Scientist: How does a small helical binder grip a surface that mixes positive and negative side chains with only modest greasy patches? That is the problem posed by this winged helix-turn-helix domain-containing protein from Corynebacterium.

The target sequence is: MLLHISRDHPTPIPAQIAAGIRDAVATGALSPNDAIPSTRSLAEQLGVSRGSVVTAYDQLEGEGYLLTSQGAPTRIHPD

The starting minibinder, 71 residues long, is: MTAREQVRAVAEALEAFAREYPEGSPQRAHIERYAGEIREDLAEIGEEEARESLEDYQTLARRIVERLRAQ

Structure prediction before any mutation:
């Protein structure tokens, strides 16, 4: 997953992650039902705290962008 | 309290909140998943990393409680 995060921006890291994923969905870089990385994997990839990624994923799930299920990877909601 | 202890307290608060919902309910599963995320992270981080994550975990817990109680 290609996201750009800036620690020097006033926007909090979780908000930047959420915005990046929303933009990827809007542009078609992420499609419905695409699996996205685990919170641990994305935190390692981005060099940010896991707390930031978990917070972003919860926000996106609440907004209807992500679907989670037991024992399965988090996915972009089918809409 | 140390930062690690405060992060652990967030997970414990979520676990207590989960018990307001029946076992097997989607609400309980949701709460328990995020409490589990916090505990997995806590097992691997020190005080500095816990301090960096604490506010985000506190915000996460508040949002989950508010969202589920609004349903």
């Amino acid at each position: 997953m290609l996201l750009h995060i800036s620690r020097d921006h006033p926007t909090p890291i979780p908000a930047q992650i959420a915005a990046g994923i929303r933009d990827a969905v809007a542009t078609g870089a992420l499609s419905p039902n695409d699996a996205i990385p685990s919170t641990r994997s994305l935190a390692e990839q981005l060099g940010v705290s896991r707390g930031s990624v978990v917070t972003a994923y919860d926000q996106l799930e609440g907004e209807g962008y992500l679907l989670t299920s037991q024992g399965a990877p988090t996915r972009i909601h089918p809409d | 309290m140390t930062a690690r202890e405060q992060v652990r307290a967030v997970a414990e608060a979520l676990e207590a909140f989960a018990r307001e919902y029946p076992e097997g309910s989607p609400q309980r599963a949701h709460i328990e998943r995020y409490a589990g995320e916090i505990r997995e992270d806590l097992a691997e981080i020190g005080e500095e990393e816990a301090r960096e994550s604490l506010e985000d975990y506190q915000t996460l817990a508040r949002r989950i409680v508010e969202r589920l109680r609004a349903q």

Colleague: The binder lays its second and third helices against a mostly helical site, where the target's Val54 lies between basic Arg40 and Arg50 and acidic Asp58 and Glu61. All structures and outcomes here are computed from predictions of the interface, not measured. Each round makes one swap in the template, the best design so far.

Scientist: What does E37Q do in helix 2?

Colleague: It comes out behind in the prediction. The binder's Glu37 forms a salt bridge with the target's Arg50, hydrogen-bonds to its Thr39 and rests against its Val54. Glutamine keeps the shape without the charge, which may matter beside an arginine, but the variant cannot be placed reliably.

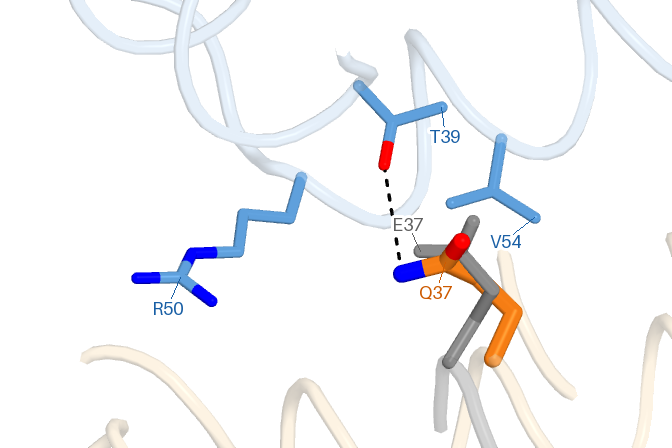
The E37Q swap near Thr39, Arg50 and Val54, with the old side chain gray, the new one orange and target residues blue. Each close-up shows one of several predicted models, with close polar atoms joined by dashes; the text counts only contacts that most of the models share.

Scientist: And E40W, a turn further along?

Colleague: That underperforms in silico. The binder's Glu40 also pairs with the target's Arg50, a salt bridge tryptophan cannot make. Where the ring would sit is uncertain.

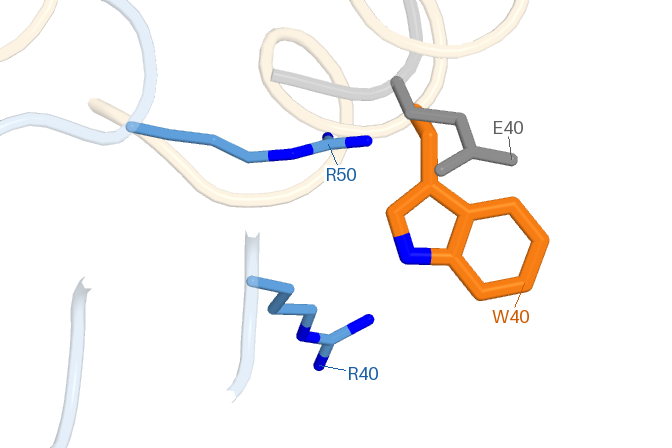
The E40W swap with the target's Arg40 and Arg50.

Scientist: How about Y34R, in the same helix?

Colleague: It comes out far ahead in the prediction and becomes the template. Tyrosine lies against the target's Val54 and Asp58 and hydrogen-bonds to its Glu61. Arginine stays against Asp58 and forms salt bridges with both acids, so charge matching probably explains the gain. The binder's Asp56, Ile64 and Arg67 pick up contacts too, though its Glu37 loses its polar links.

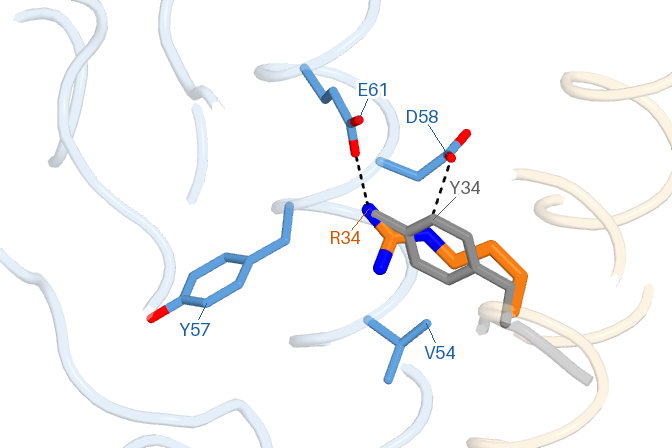
The Y34R swap with the target's Val54, Tyr57, Asp58 and Glu61.

Scientist: What about R33K next door?

Colleague: It is computed to be unfavorable. Lysine keeps arginine's contact with the target's Thr68 but drops the salt bridge to its Glu61, apparently with nothing in return.

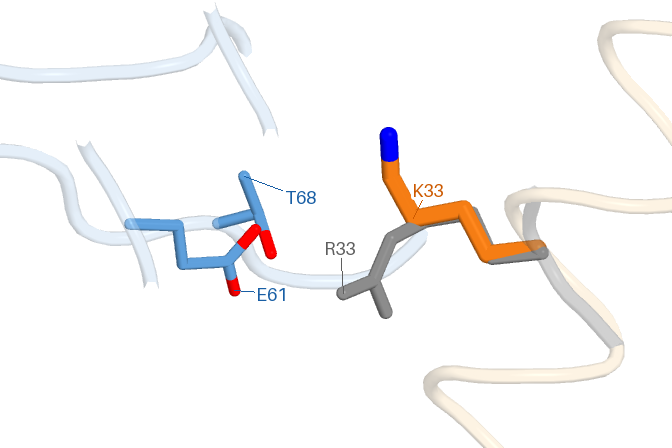
The R33K swap with the target's Glu61 and Thr68.

Scientist: How does E37M fare?

Colleague: It falls far behind in the prediction. In this template the binder's Glu37 only grazes the target's Thr39, Arg50 and Val54, and methionine yields no dependable model. The contacts don't explain so large a drop.

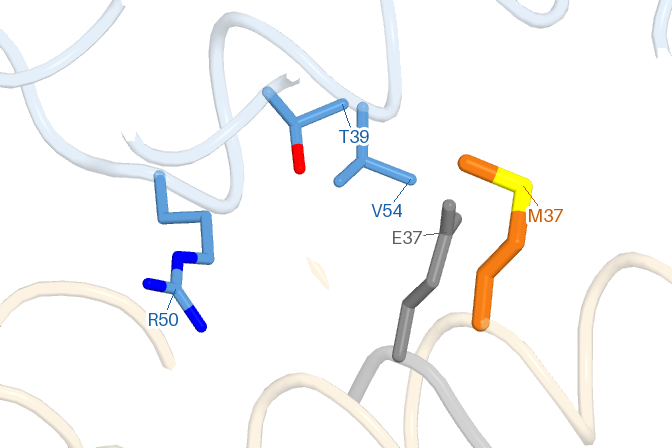
The E37M swap with the target's Thr39, Arg50 and Val54.

Scientist: And D41G, further down helix 2?

Colleague: It underperforms badly in silico. The binder's Asp41 rests against the target's Arg50. Glycine removes that side chain and tends to loosen helices; either could matter, as the complex becomes uncertain.

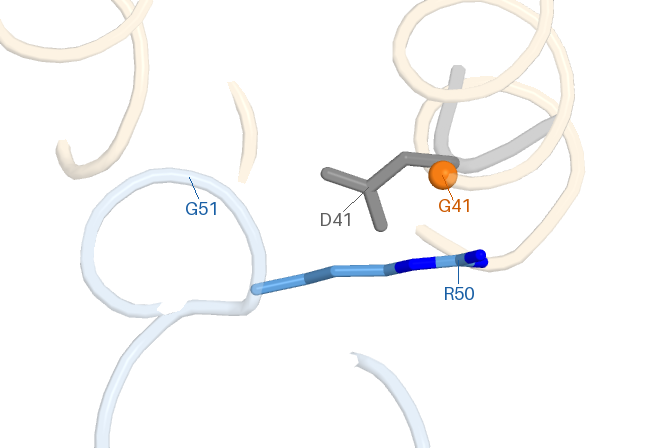
The D41G swap with the target's Arg50 and Gly51.

Scientist: What does R67E do in helix 3?

Colleague: It is computed to be strongly unfavorable. The binder's Arg67 pairs with the target's Asp58 and touches its Gly62. No trustworthy arrangement emerges for glutamate, which would presumably repel Asp58.

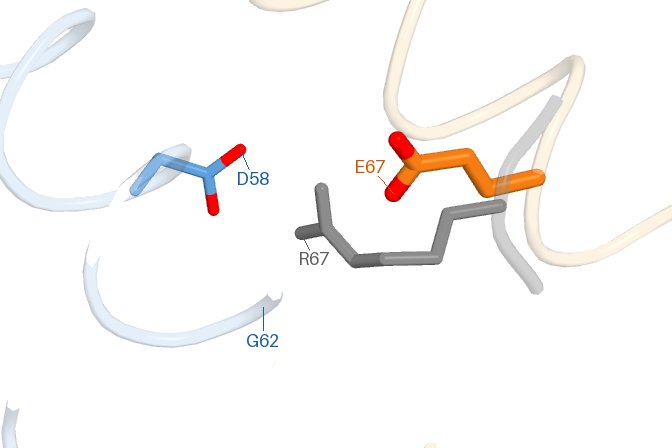
The R67E swap with the target's Asp58 and Gly62.

Scientist: And S53Y, earlier in that helix?

Colleague: The prediction puts it far behind. The binder's Ser53 just brushes the target's Ser49 and Gly51. A ring may not fit so near the target's backbone, though the model is too unsure to show a clash.

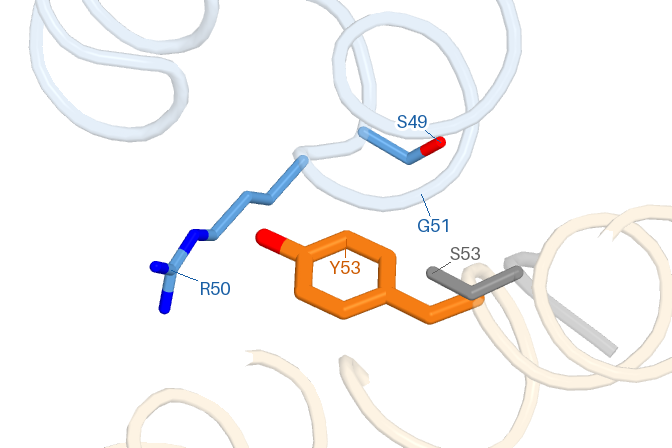
The S53Y swap with the target's Ser49, Arg50 and Gly51.

Scientist: Back in helix 2, what about E37W?

Colleague: It underperforms by a wide margin in silico. Glutamate's light contacts with the target's Thr39, Arg50 and Val54 give way to an unresolved placement. Glutamine, methionine and tryptophan all lack its charge, suggesting that an acid helps near Arg50 even without a steady bridge.

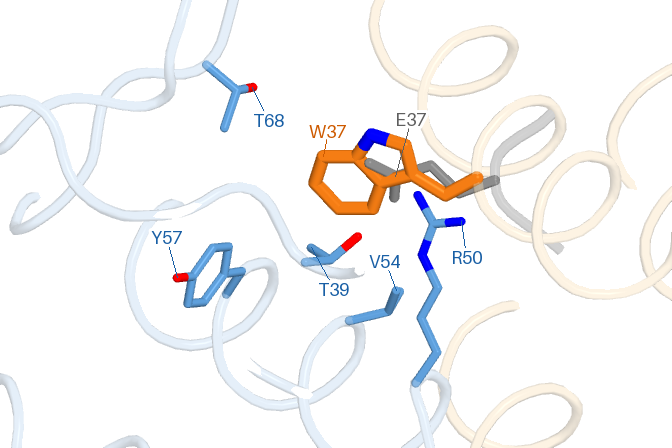
The E37W swap with the target's Thr39, Arg50, Val54, Tyr57 and Thr68.

Scientist: What happens with R34K?

Colleague: That comes out far behind in the prediction, and its docking is unclear. Arginine's broad, flat guanidinium reaches both the target's Asp58 and Glu61. Lysine has the same charge on a compact tip, which perhaps cannot span them.

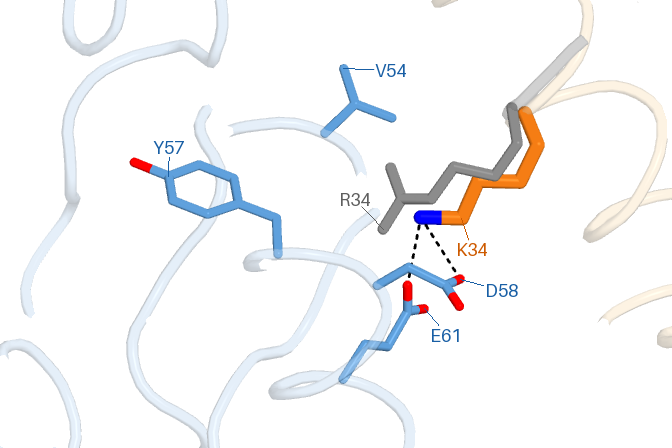
The R34K swap with the target's Val54, Tyr57, Asp58 and Glu61.

Scientist: And D56E in helix 3?

Colleague: It is computed to be very unfavorable. The binder's Asp56 sits against the target's Gly51 and Ser52, hydrogen-bonds to Ser52 and makes a backbone hydrogen bond with Thr55. The longer glutamate reaches the target's Pro14 and keeps the rest, except the Ser52 bond. The binder's Arg67 also leaves the target's Gly62.

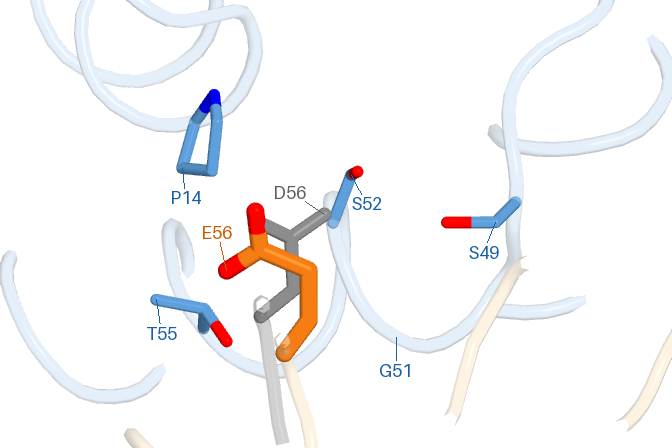
The D56E swap with the target's Pro14, Ser49, Gly51, Ser52 and Thr55.

Scientist: What about D56S?

Colleague: Serine also underperforms heavily in silico. It may be too small to cover the target's Gly51 and Ser52 as aspartate does, but no reliable structure shows this.

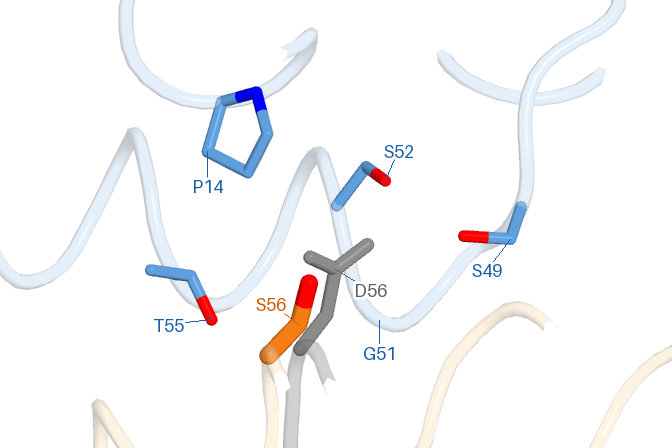
The D56S swap with the target's Pro14, Ser49, Gly51, Ser52 and Thr55.

Scientist: How does R63N do, later in helix 3?

Colleague: It comes out ahead in the prediction and is carried forward. Neither arginine nor asparagine touches the target steadily here, so contacts don't account for the gain.

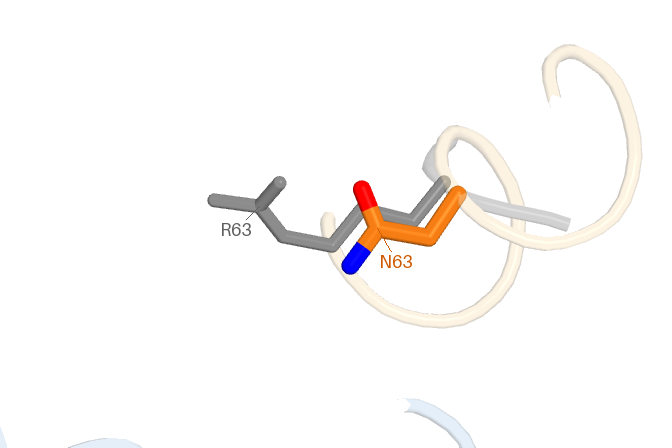
The R63N swap, with no target residue close enough to be drawn.

Scientist: And R33Y in helix 2?

Colleague: It outperforms the template in silico and replaces it. Arginine's contacts with the target's Glu61 and Thr68 go, and tyrosine settles against its Gln70, in a loop. Meanwhile the binder's Glu37 regains its links to the target's Thr39 and Arg50. Those gains may repay the lost salt bridge, as lysine's contacts did not.

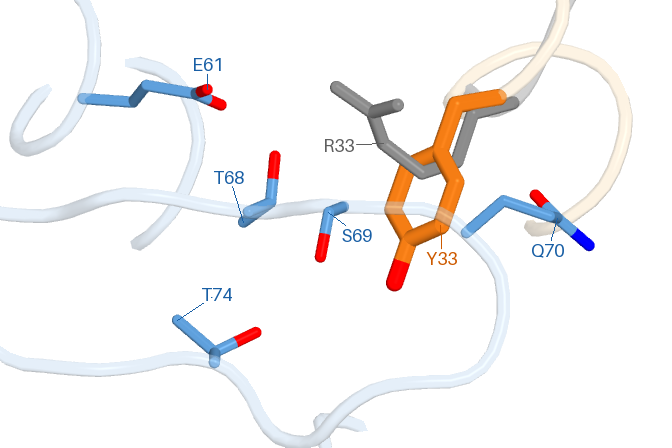
The R33Y swap with the target's Glu61, Thr68, Ser69, Gln70 and Thr74.

Scientist: What does L60V do in helix 3?

Colleague: It lands behind in the prediction. Leucine covers the target's Val54 and Asp58; valine keeps these and adds Thr55. The binder's Tyr57 gains contact with the target's Val54 while its Glu37 loses it, and its Asp56 bonds to the target's Ser52 backbone. The contacts give no clear cause, though valine generally suits helices less well.

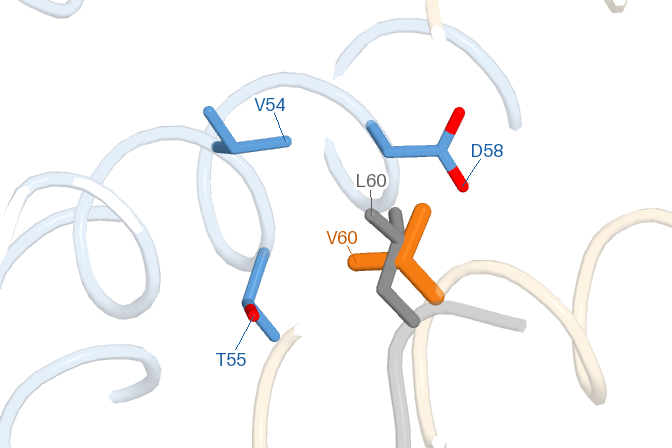
The L60V swap with the target's Val54, Thr55 and Asp58.

Scientist: And E40Y in helix 2?

Colleague: It is computed to be markedly unfavorable. Tyrosine trades the salt bridge with the target's Arg50 for a hydrogen bond to its Arg40. The binder's Leu60 gains the target's Thr55, but Glu37 loses its bond to the target's Thr39. As with tryptophan, the missing charge seems costly.

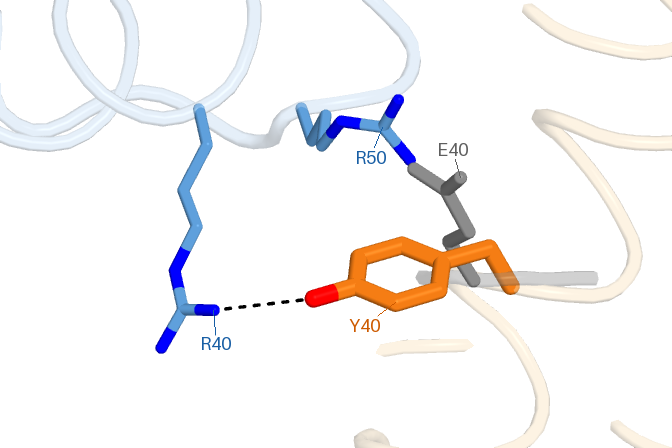
The E40Y swap with the target's Arg40 and Arg50.

Scientist: How about S53W in helix 3?

Colleague: It ends up far behind in the prediction, with no settled fit. Serine only skims the target's Ser49, yet both rings fare poorly, hinting at a cramped spot.

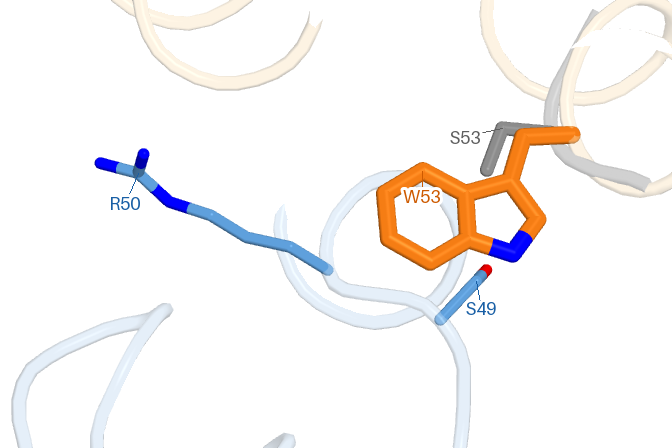
The S53W swap with the target's Ser49 and Arg50.

Scientist: What does R34M do?

Colleague: It underperforms sharply in silico. Methionine nestles against the target's Val54, Tyr57 and Asp58, but cannot form arginine's salt bridges. The binder's His30 and Tyr33 gain the target's Thr68 and Ser69, respectively, while the binder's Asp56 loses its contacts. Greasy packing seems a poor substitute for pairing with the acids.

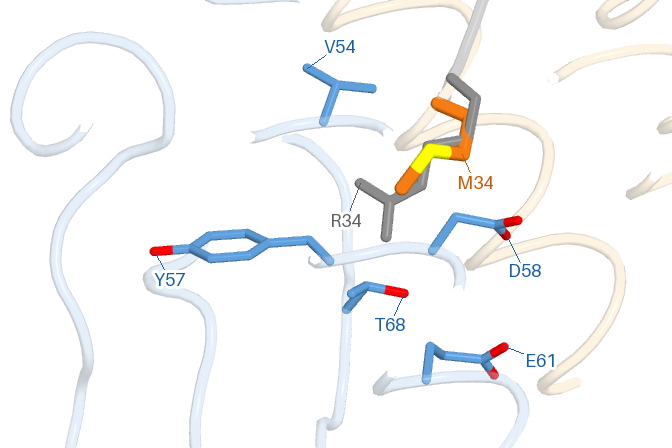
The R34M swap with the target's Val54, Tyr57, Asp58, Glu61 and Thr68.

Scientist: And D56L?

Colleague: It comes out about level in the prediction, so the template stays. Leucine gives up the hydrogen bonds to the target's Ser52 and Thr55, keeps Gly51 and adds Pro14. Those bonds therefore look replaceable. Leucine branches where aspartate does, unlike glutamate or serine, so shape may matter more than charge.

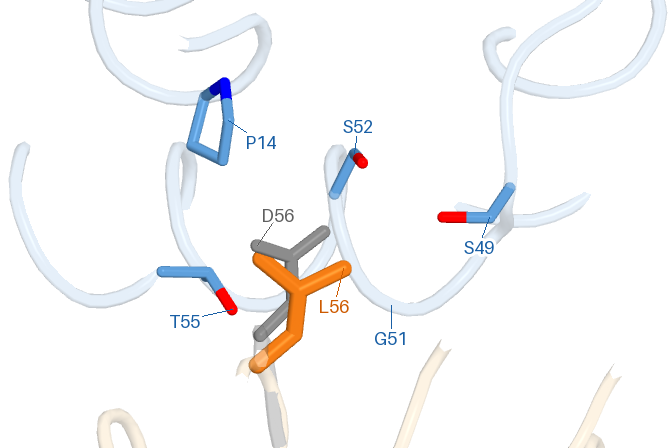
The D56L swap with the target's Pro14, Ser49, Gly51, Ser52 and Thr55.

Scientist: Which design is best overall?

Colleague: The one carrying Y34R, R63N and R33Y, which comes out far ahead of the start, with a confidently predicted interface.

Its sequence is: MTAREQVRAVAEALEAFAREYPEGSPQRAHIEYRAGEIREDLAEIGEEEARESLEDYQTLARNIVERLRAQ

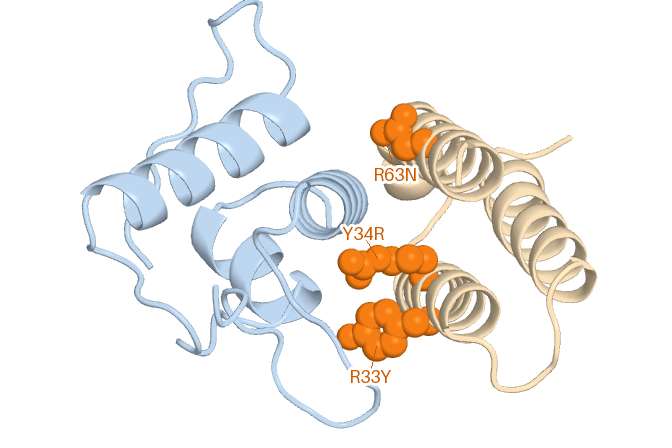
The final complex, with the target pale blue, the binder pale orange and side chains that differ from the start as orange spheres.

Scientist: So what does this target want from a binder?

Colleague: The predictions favor matching its charges. On the acidic side, the binder's Arg34 bridges the target's Asp58 and Glu61, with the binder's Arg67 and His30 also engaging Asp58. On the basic side, the binder's Glu37, Glu40 and Asp41 surround the target's Arg50, and Glu44, never varied, pairs with the target's Arg40.

Elsewhere on the binder, they favor leucine at 60 over the target's Val54, tyrosine at 33 against its loop, aspartate or leucine at 56, a small residue at 53 and, for unclear reasons, asparagine at 63. They argue against neutralizing the acids facing Arg50, reversing the charge at 67, crowding 53 with rings, or assuming that a similar side chain will do, as with lysine for arginine at 34 or glutamate for aspartate at 56.